# A nanobody against Ribonuclease 3

A leucine stands out on one face of Ribonuclease 3 from Acidobacteriota, set beside a charged aspartate in a short loop between helices. This enzyme was the target for a series of nanobody trials, each made on the best design so far. Every structure and effect described here came from computer prediction, not measurement.

Target sequence: MSGRQGALGRLEAGLGHRFARPELLEQALRHRSAAHEQKIPSSERLEFLGDAALSHAVAALLFARWPDASEGDLTRARAALVREASLAGLAERLGLAAALELGSGLREGAAPPAVLADALEAVLGALLLDGGWRSLRAAVNRLVSPLLATLDPAQLALEEPKSTLQELAQKQGLPLPVYREVETRGPAHRRVYVYEVEFGGRVLARGEGPSKKAAQQEAARHGLETLEA

Starting nanobody: QVQLQESGGGLVQAGGSLRLSCAASGSISRILGMGWYRQAPGKEREFVAAINRNGRTEYRDSVKGRFTISRDNAKNTVYLQMNSLKPEDTAVYYCAAVVLKVGYLGEYWGQGTQVTVSS

Modelled complex:
Amino acid sequence: MSGRQGALGRLEAGLGHRFARPELLEQALRHRSAAHEQKIPSSERLEFLGDAALSHAVAALLFARWPDASEGDLTRARAALVREASLAGLAERLGLAAALELGSGLREGAAPPAVLADALEAVLGALLLDGGWRSLRAAVNRLVSPLLATLDPAQLALEEPKSTLQELAQKQGLPLPVYREVETRGPAHRRVYVYEVEFGGRVLARGEGPSKKAAQQEAARHGLETLEA
Amino acid sequence: QVQLQESGGGLVQAGGSLRLSCAASGSISRILGMGWYRQAPGKEREFVAAINRNGRTEYRDSVKGRFTISRDNAKNTVYLQMNSLKPEDTAVYYCAAVVLKVGYLGEYWGQGTQVTVSS
């Protein structure tokens, strides 16, 4: 069995689904960089479908599992489970990188987390088309159950990335993080603010949002993700 | 950035006992919970037991009363005491940790330890 064919088999086993239409899985694994080079359909439409399908399946799972949890807790748990870095981790557990079809510029290193996360969404979109909602929800349940077995909604208390980044700087003996507005765009009622955060004397990350506060929080969040990588 | 090291697996006769250990190292301060999963050949990996940061435990129905999960916070180690072992408990046992990252959850897995229960 070829290396890629072995990876496809492990992927199907991890999902608990064998594709009746293998061309759907092949499309899901074809990054736009490879599709452009070959002038064939990419995974992008399947990513669109899979994003919605994943969000639904996770919401349904959390709703059933935690009947006494508040809407706020359910929303935070869903967001944590479907965020790019979480999906990239699930994709790595499935061995999805070895099955990806990437353009020549991307093949040289490890696939970026965004590419892995998008590919997982595309695979779930393809799974929905191939096996229907029951098969999709079963696959999502299989993927996230290890995370849920140890999780309590109260443990996902409100995240505060600005405070977390400040604490990290203090523990390392570094100056407090500095936030600078670097761009503002759009009309006043749809204003987008862009902030940079400086950590240890260097620009660490950027974030944007509909308010200065939201943009600063997003910059801090991206900064923490960068430091954890 | 969390490393998990299992130990304590082996061969045991039906009715016997084993104690598995899983030591966590690295960035352990944000571990929300740890647990044990098992996988027999040709079968799906399945949940066995978990313990969260607050000490709450959860068990697969088929192991309740026979298995006990516990932890030693000073050593960052989780234990699985397996009593009254049956041949159907034969599997590779994996330790897992769920870690709260900024805005997302990370999962970490050990390499697994073999448990074989002979009839």

That leucine is the target's Leu151. Numbering runs sequentially along each chain and follows no antibody scheme.

## The binding loops

Trial 1 introduced A50R in CDR2. The starting design had no reliably predicted position on the target, so no partners could be assigned to its Ala50. The mutation was computed to be unfavorable and was dropped. The variant could not be placed either, leaving no structural explanation.

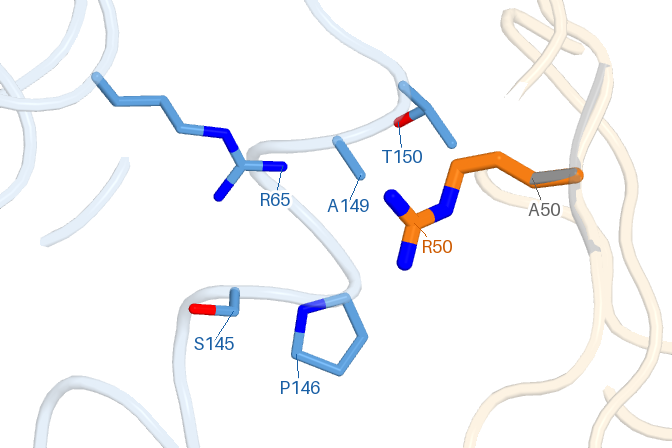
A50R near target Arg65, Pro146, Ala149 and Thr150, with the old binder overlaid on the new pose, the old side chain gray, the new one orange and target residues blue. Only one of the repeated predictions is pictured each time, with dashes for its possible hydrogen bonds; some don't hold up in repeat predictions, and the text doesn't count them.

Trial 2 combined M34V in CDR1 with V102G in CDR3, shrinking two residues that also had no assignable partners. The pair was computed to be favorable and was carried forward. The nanobody now took a defined position, with Val34 grazing target Thr150 and Gly102 making no consistent contact. Removing bulk may have let the loops settle against the target, though neither mutation could be credited alone.

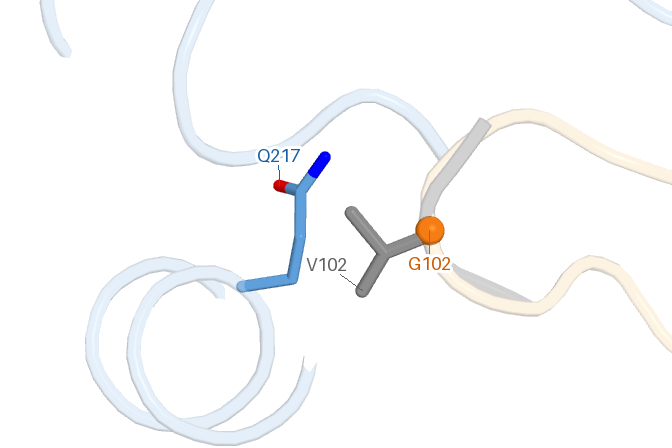
V102G near target Gln217, with the old binder overlaid on the new pose.

## CDR3 around target Arg83 and Leu81

Trial 3 made G103W in CDR3, where the glycine backbone had formed a hydrogen bond with target Arg83. The effect was computed to be strongly unfavorable, and glycine stayed. The complex lost its defined arrangement. A bulky indole may have been hard to accommodate while holding the backbone in position for that bond.

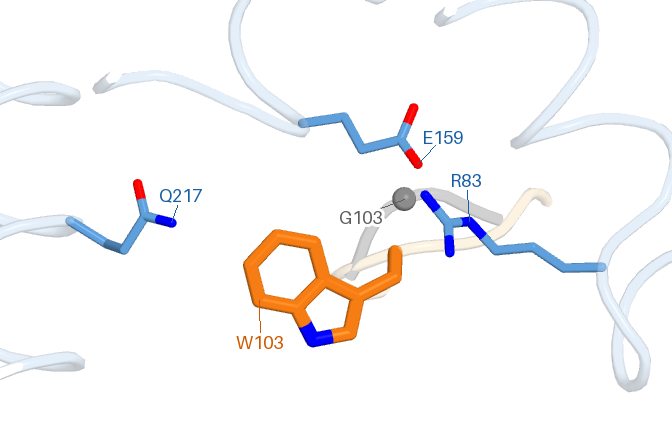
G103W with target Arg83, Glu159 and Gln217.

Trial 4 paired V98N and L105W in CDR3. Val98 had rested against target Leu147 and Thr150, while Leu105 had touched target Leu81 and Leu151 and hydrogen-bonded through its backbone to Ser86. Computed to be highly unfavorable, the pair was discarded. No dependable binding mode remained. Asparagine put a polar amide at a largely nonpolar contact, and tryptophan probably crowded a space suited to leucine; either could have been responsible.

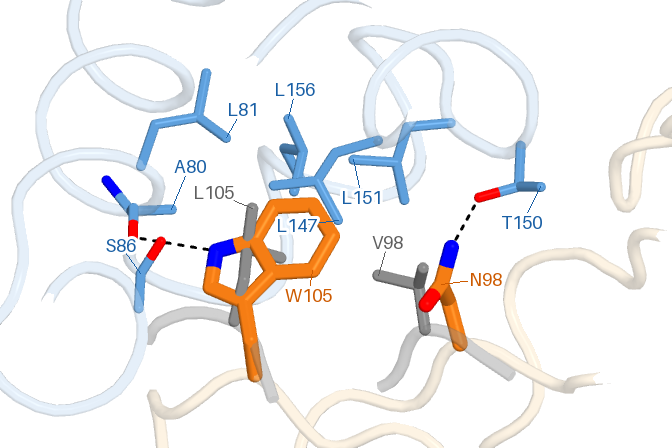
V98N and L105W among target Leu81, Ser86, Leu147, Thr150 and Leu151.

## The target stretch from Thr150 to Glu159

In trial 5, G33I in CDR1 accompanied R53Y in CDR2. Gly33 had only brushed target Thr150, whereas Arg53 had lain against target Gln155 and formed a salt bridge with Glu159. Together they were computed to be very unfavorable, and neither was kept. The nanobody could no longer be placed with confidence. Tyrosine lacks the charge needed for the salt bridge, and isoleucine may have needed more room than was available.

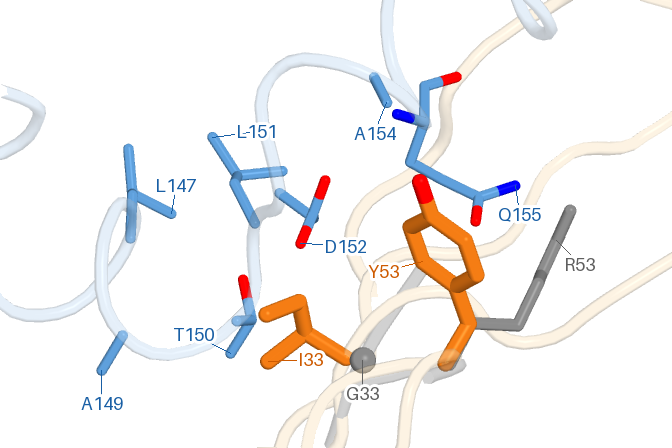
G33I and R53Y near target Thr150, Leu151, Asp152 and Gln155, with the variant overlaid on the earlier pose.

Trial 6 applied G33H and G35A to CDR1 glycines that had each lightly touched target Thr150. This change was computed to be strongly unfavorable, so both glycines remained. The variant had no settled orientation. A glycine with little contact can still matter by allowing a close approach or a particular backbone shape, as one or both may have done here.

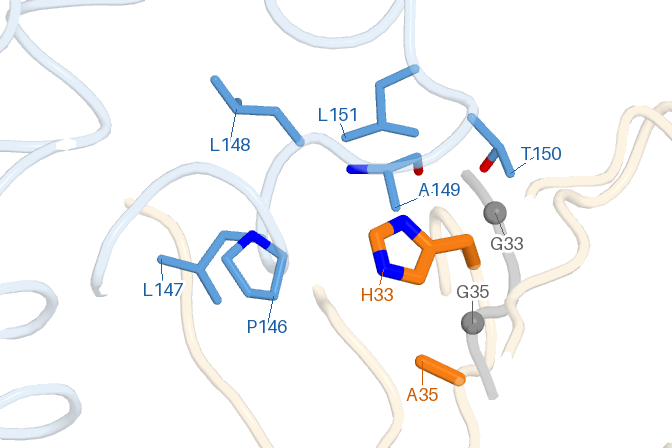
G33H and G35A beside the target segment from Pro146 to Leu151.

Trial 7 combined R53Y with L100V in CDR3. Binder Arg53 had engaged target Gln155 and Glu159, and binder Leu100 had leaned on Leu156 and Glu159. The result was computed to be unfavorable by a wide margin and was set aside. Again no reliable complex emerged. Both trials containing R53Y fared badly, casting suspicion on the loss of its salt bridge, but neither isolated it, and the shorter valine may also have fallen out of reach of its partners.

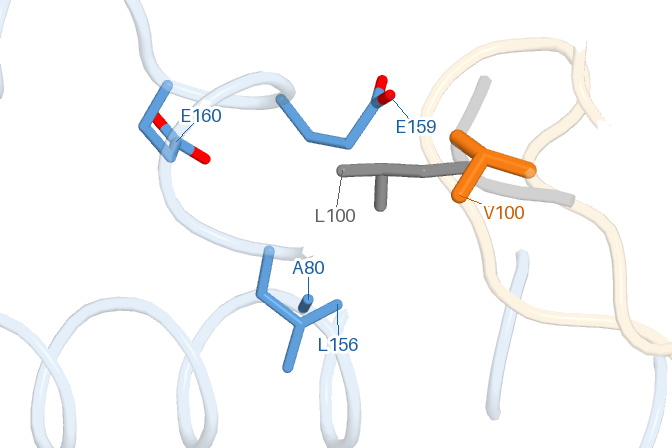
L100V with target Ala80, Leu156, Glu159 and Glu160.

## The helical surface at target Arg93, Ala149 and Thr150

Trial 8 shortened a CDR3 side chain through E107D. Glu107 had formed a salt bridge with target Arg93 and lain against Leu147. The mutation was computed to be unfavorable and was not adopted. The nanobody's placement became uncertain. Since the charge was unchanged, the missing methylene probably mattered, whether for reach or for packing.

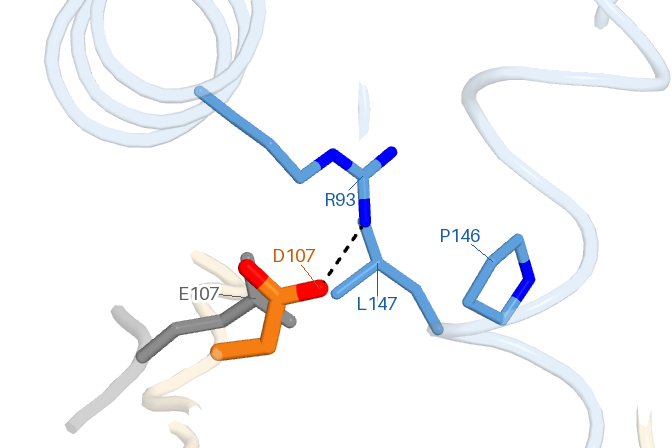
E107D with target Arg93, Pro146 and Leu147.

Trial 9 tested N52F in CDR2, where asparagine had sat against target Thr150. Phenylalanine was computed to be highly unfavorable, and asparagine was retained. No clear binding mode survived. A large ring without hydrogen-bonding groups seems to have been a poor substitute for a compact amide beside this part of the target.

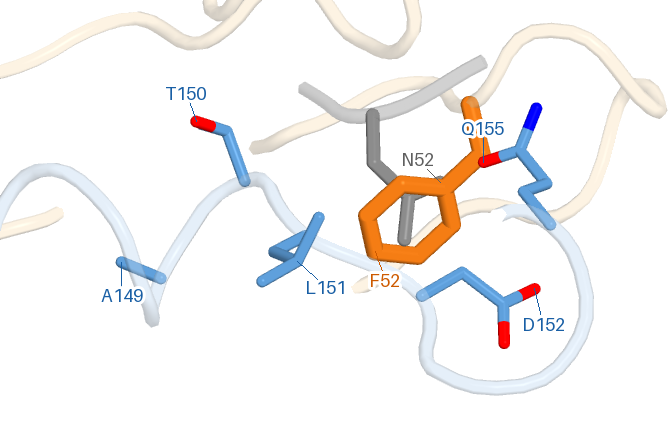
N52F near target Thr150, Leu151 and Asp152.

Trial 10 returned to binder position 50 with A50T. In the best design so far, Ala50 had nestled against target Ala149. The substitution was computed to be strongly unfavorable and was rejected. The complex was again poorly defined. With both arginine and threonine faring worse than alanine, albeit in different backgrounds, the position appeared to need a small, nonpolar residue.

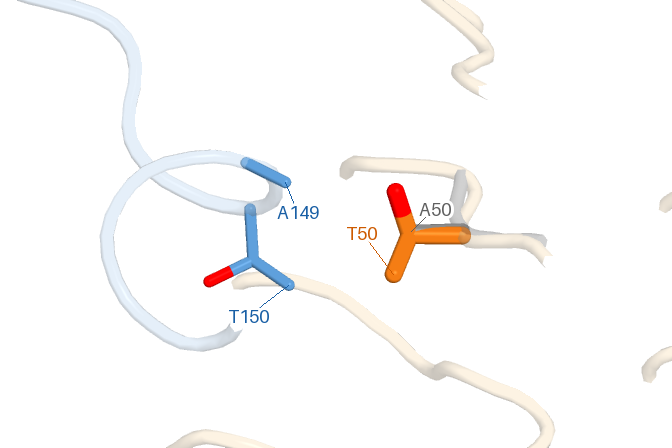
A50T opposite target Ala149 and Thr150.

## CDR3 between target Ala85 and Arg93

Trial 11 made G106L at a CDR3 glycine with no persistent target contact. Leucine was computed to be favorable and joined the best design so far. It only skimmed target Ala85, but binder Tyr37, in the framework, now met target Arg93, and binder Leu105 reached Ala80. The benefit may therefore have been indirect, with a less flexible loop seating other residues better.

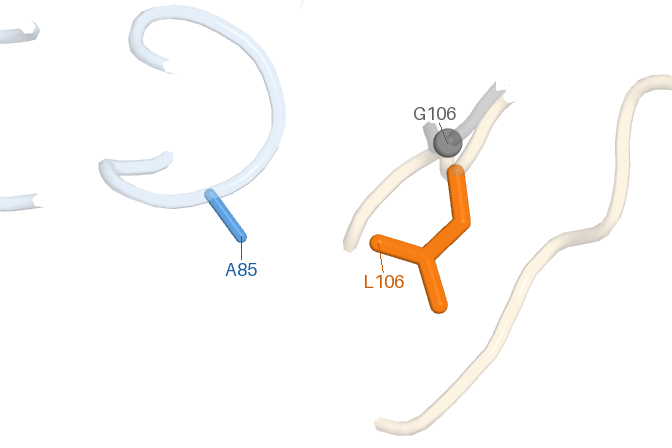
G106L beside target Ala85.

Trial 12 brought Y104S and E107Q into CDR3. Tyr104 had rested on target Arg83 and Ala85, and Glu107 had paired with target Arg93 while touching Leu147. The combination was computed to be strongly favorable, and both mutations were carried forward. Ser104 kept the tyrosine's partners, and Gln107 stayed against Leu147 without the salt bridge. In the binder framework, Tyr37 gained a hydrogen bond to target Arg93 and Trp109 settled against the same arginine, while Phe47 lost contact with target Ala149. Neutralizing position 107 may have freed Arg93 for these aromatic partners, or serine may have relieved crowding; the trial did not separate the two.

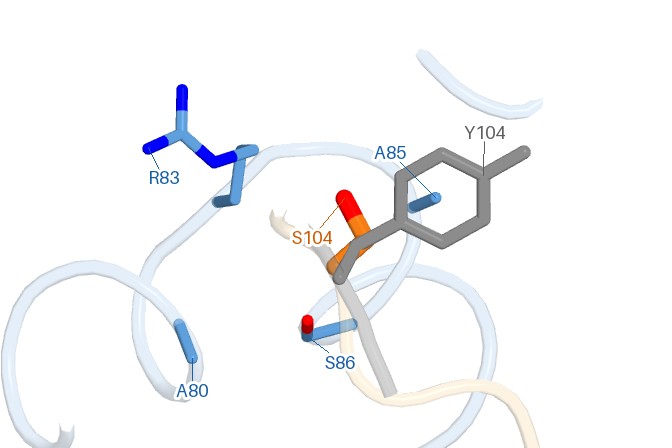
Y104S with target Ala80, Arg83, Ala85 and Ser86.

## CDR1 and CDR2 at the target's Leu151 loop

Trial 13 joined L32F in CDR1 to Q107I in CDR3. Leu32 had contacted target Leu151 and Glu159, and Gln107 had contacted target Leu147. The pair was computed to be very unfavorable and was dropped. Phe32 additionally reached target Gln155 and Leu156, and Ile107 added target Pro146. Binder Phe47 regained target Ala149, and binder Leu105 formed a backbone hydrogen bond with Ala80. However, binder Tyr37 lost its hold on target Arg93, binder Glu44 left target Ala13, and binder Arg45 came close to the likewise positive Arg93. The added local packing probably shifted the nanobody at the expense of its framework contacts.

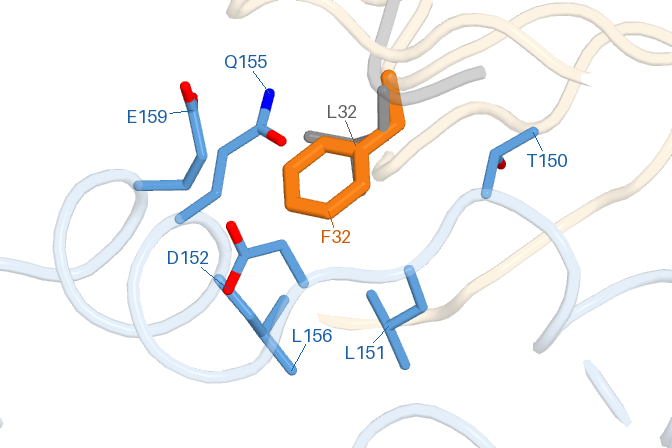
L32F among target Leu151, Gln155, Leu156 and Glu159.

Trial 14 combined L32Y with N54Y in CDR2. Leu32 had lain against target Leu151 and Glu159, and Asn54 had hydrogen-bonded to target Asp152. The two tyrosines were computed to be strongly unfavorable, and neither was kept. Tyr32 added contacts with target Gln155 and Leu156, including a hydrogen bond to the Gln155 backbone, while Tyr54 rested on target Asp152 and Gln155. Gone were the hydrogen bonds from binder Tyr37 to target Arg93 and from binder Asn52 to the Leu151 backbone, as well as the salt bridge from binder Arg53 to Glu159. As in trial 13, a ring at position 32 may have displaced polar contacts elsewhere, although it was never tested alone.

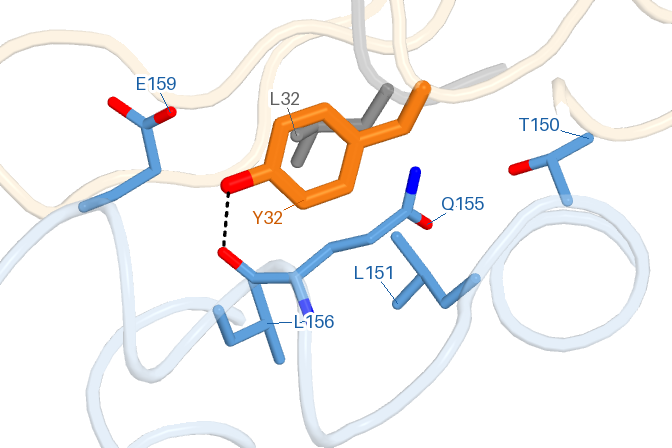
L32Y among target Leu151, Gln155, Leu156 and Glu159.

Trial 15 made the single mutation N54R, replacing the binder asparagine that had bonded to target Asp152. Its effect was computed to be about neutral, and asparagine stayed. Arg54 lay against Asp152 and formed a salt bridge with it, and binder Arg56 was no longer close to the positive target Arg65. These apparent gains did not explain the flat result, though the cost of desolvating and ordering an arginine may have offset them.

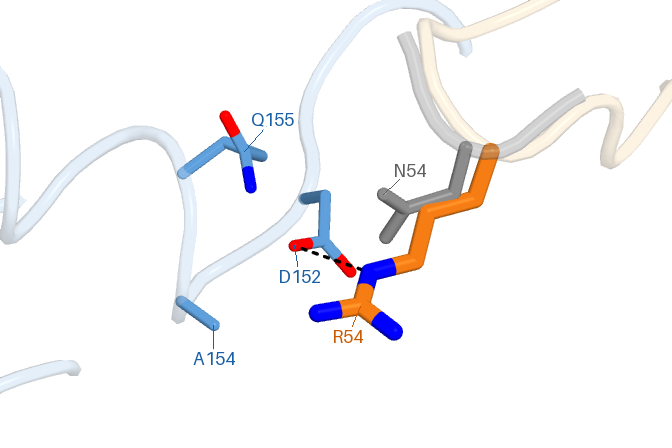
N54R with target Asp152, Ala154 and Gln155.

## CDR3 along target Ala80 to Ser86

Trial 16 exchanged isomers with L105I. Binder Leu105 had fitted among target Ala80, Leu81 and Leu151, its backbone hydrogen-bonded to Ser86. The swap was computed to make little difference, so leucine remained. Ile105 preserved those contacts, reached target Leu147 and formed a backbone-to-backbone hydrogen bond with Ala80. Meanwhile binder Val98 lost Leu147, and binder Asn52 lost its bond to the Leu151 backbone. Gains and losses seem to have cancelled.

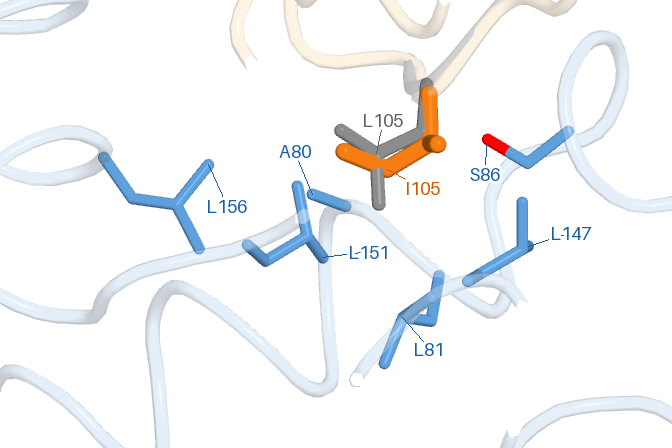
L105I among target Ala80, Leu81, Ser86, Leu147 and Leu151.

Trial 17 coupled G103L with the reversion Q107E. Binder Gly103 had bonded through its backbone to target Arg83, and Gln107 had touched target Leu147. Computed to be unfavorable, the pair was not adopted. Leu103 kept the backbone bond and pressed against target Arg83 and Glu160, while Glu107 retained Leu147 and recovered its salt bridge with target Arg93. The contacts alone did not account for the decline, which could have reflected lost flexibility at position 103 or the cost of burying a charge at 107.

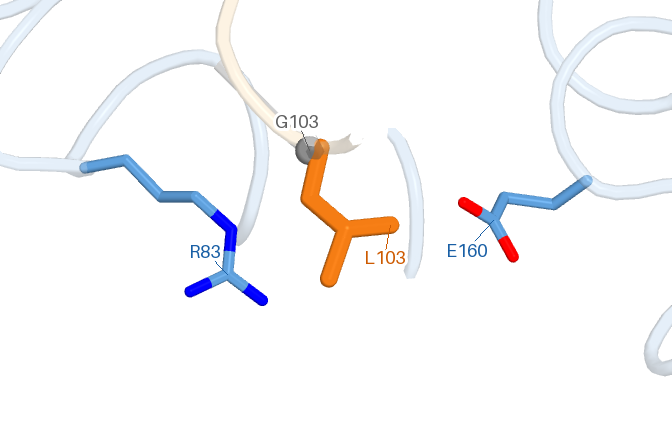
G103L with target Arg83 and Glu160.

## The whole interface

The best design overall came from trial 12 and carried M34V, V102G, Y104S, G106L and E107Q. It was computed to be far more favorable than the start, and its interface was predicted with confidence.

Final nanobody: QVQLQESGGGLVQAGGSLRLSCAASGSISRILGVGWYRQAPGKEREFVAAINRNGRTEYRDSVKGRFTISRDNAKNTVYLQMNSLKPEDTAVYYCAAVVLKGGSLLQYWGQGTQVTVSS

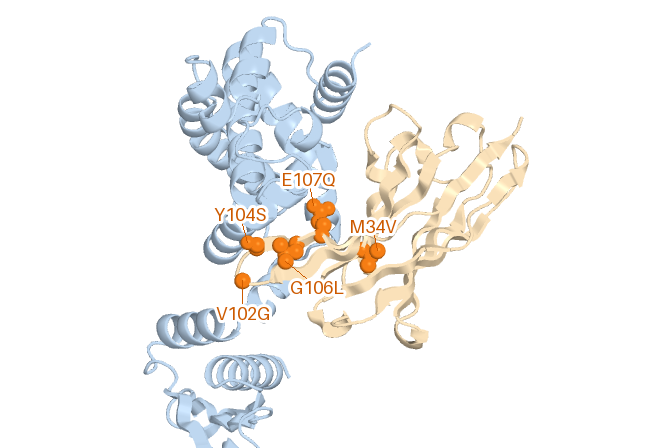
The final complex, with the target pale blue, the binder pale orange and side chains that differ from the start as orange spheres.

The predictions favored modestly sized aliphatic side chains on the target's nonpolar surface: binder Leu32 on Leu151, Val98 on Leu147 and Thr150, Ala50 on Ala149, and leucine or isoleucine at 105 among Ala80, Leu81 and Leu151. Binder Leu100 lay against target Glu159 and Glu160, while leucine at 106 appeared to help indirectly.

Around this center, they favored well-placed polar groups. Binder Asn52 bonded to the target's Leu151 backbone, Arg53 paired with target Glu159, and either asparagine or arginine at 54 served target Asp152. The binder backbone at 103 and 105 held target Arg83 and Ser86, and binder Glu44 and Glu58 formed salt bridges with target Arg142 and Arg65, respectively. Target Arg93 was met by framework Tyr37 and Trp109 in the design with serine at 104 and glutamine at 107.

The predictions argued against enlarging binder positions 50, 52 and 103, and against aspartate at 107. On the weaker evidence of paired mutations, they also discouraged aromatic rings at 32, 53 and 105 and added bulk at Gly33. They favored a close fit that preserved the surrounding polar contacts over larger side chains that simply touched more of the target.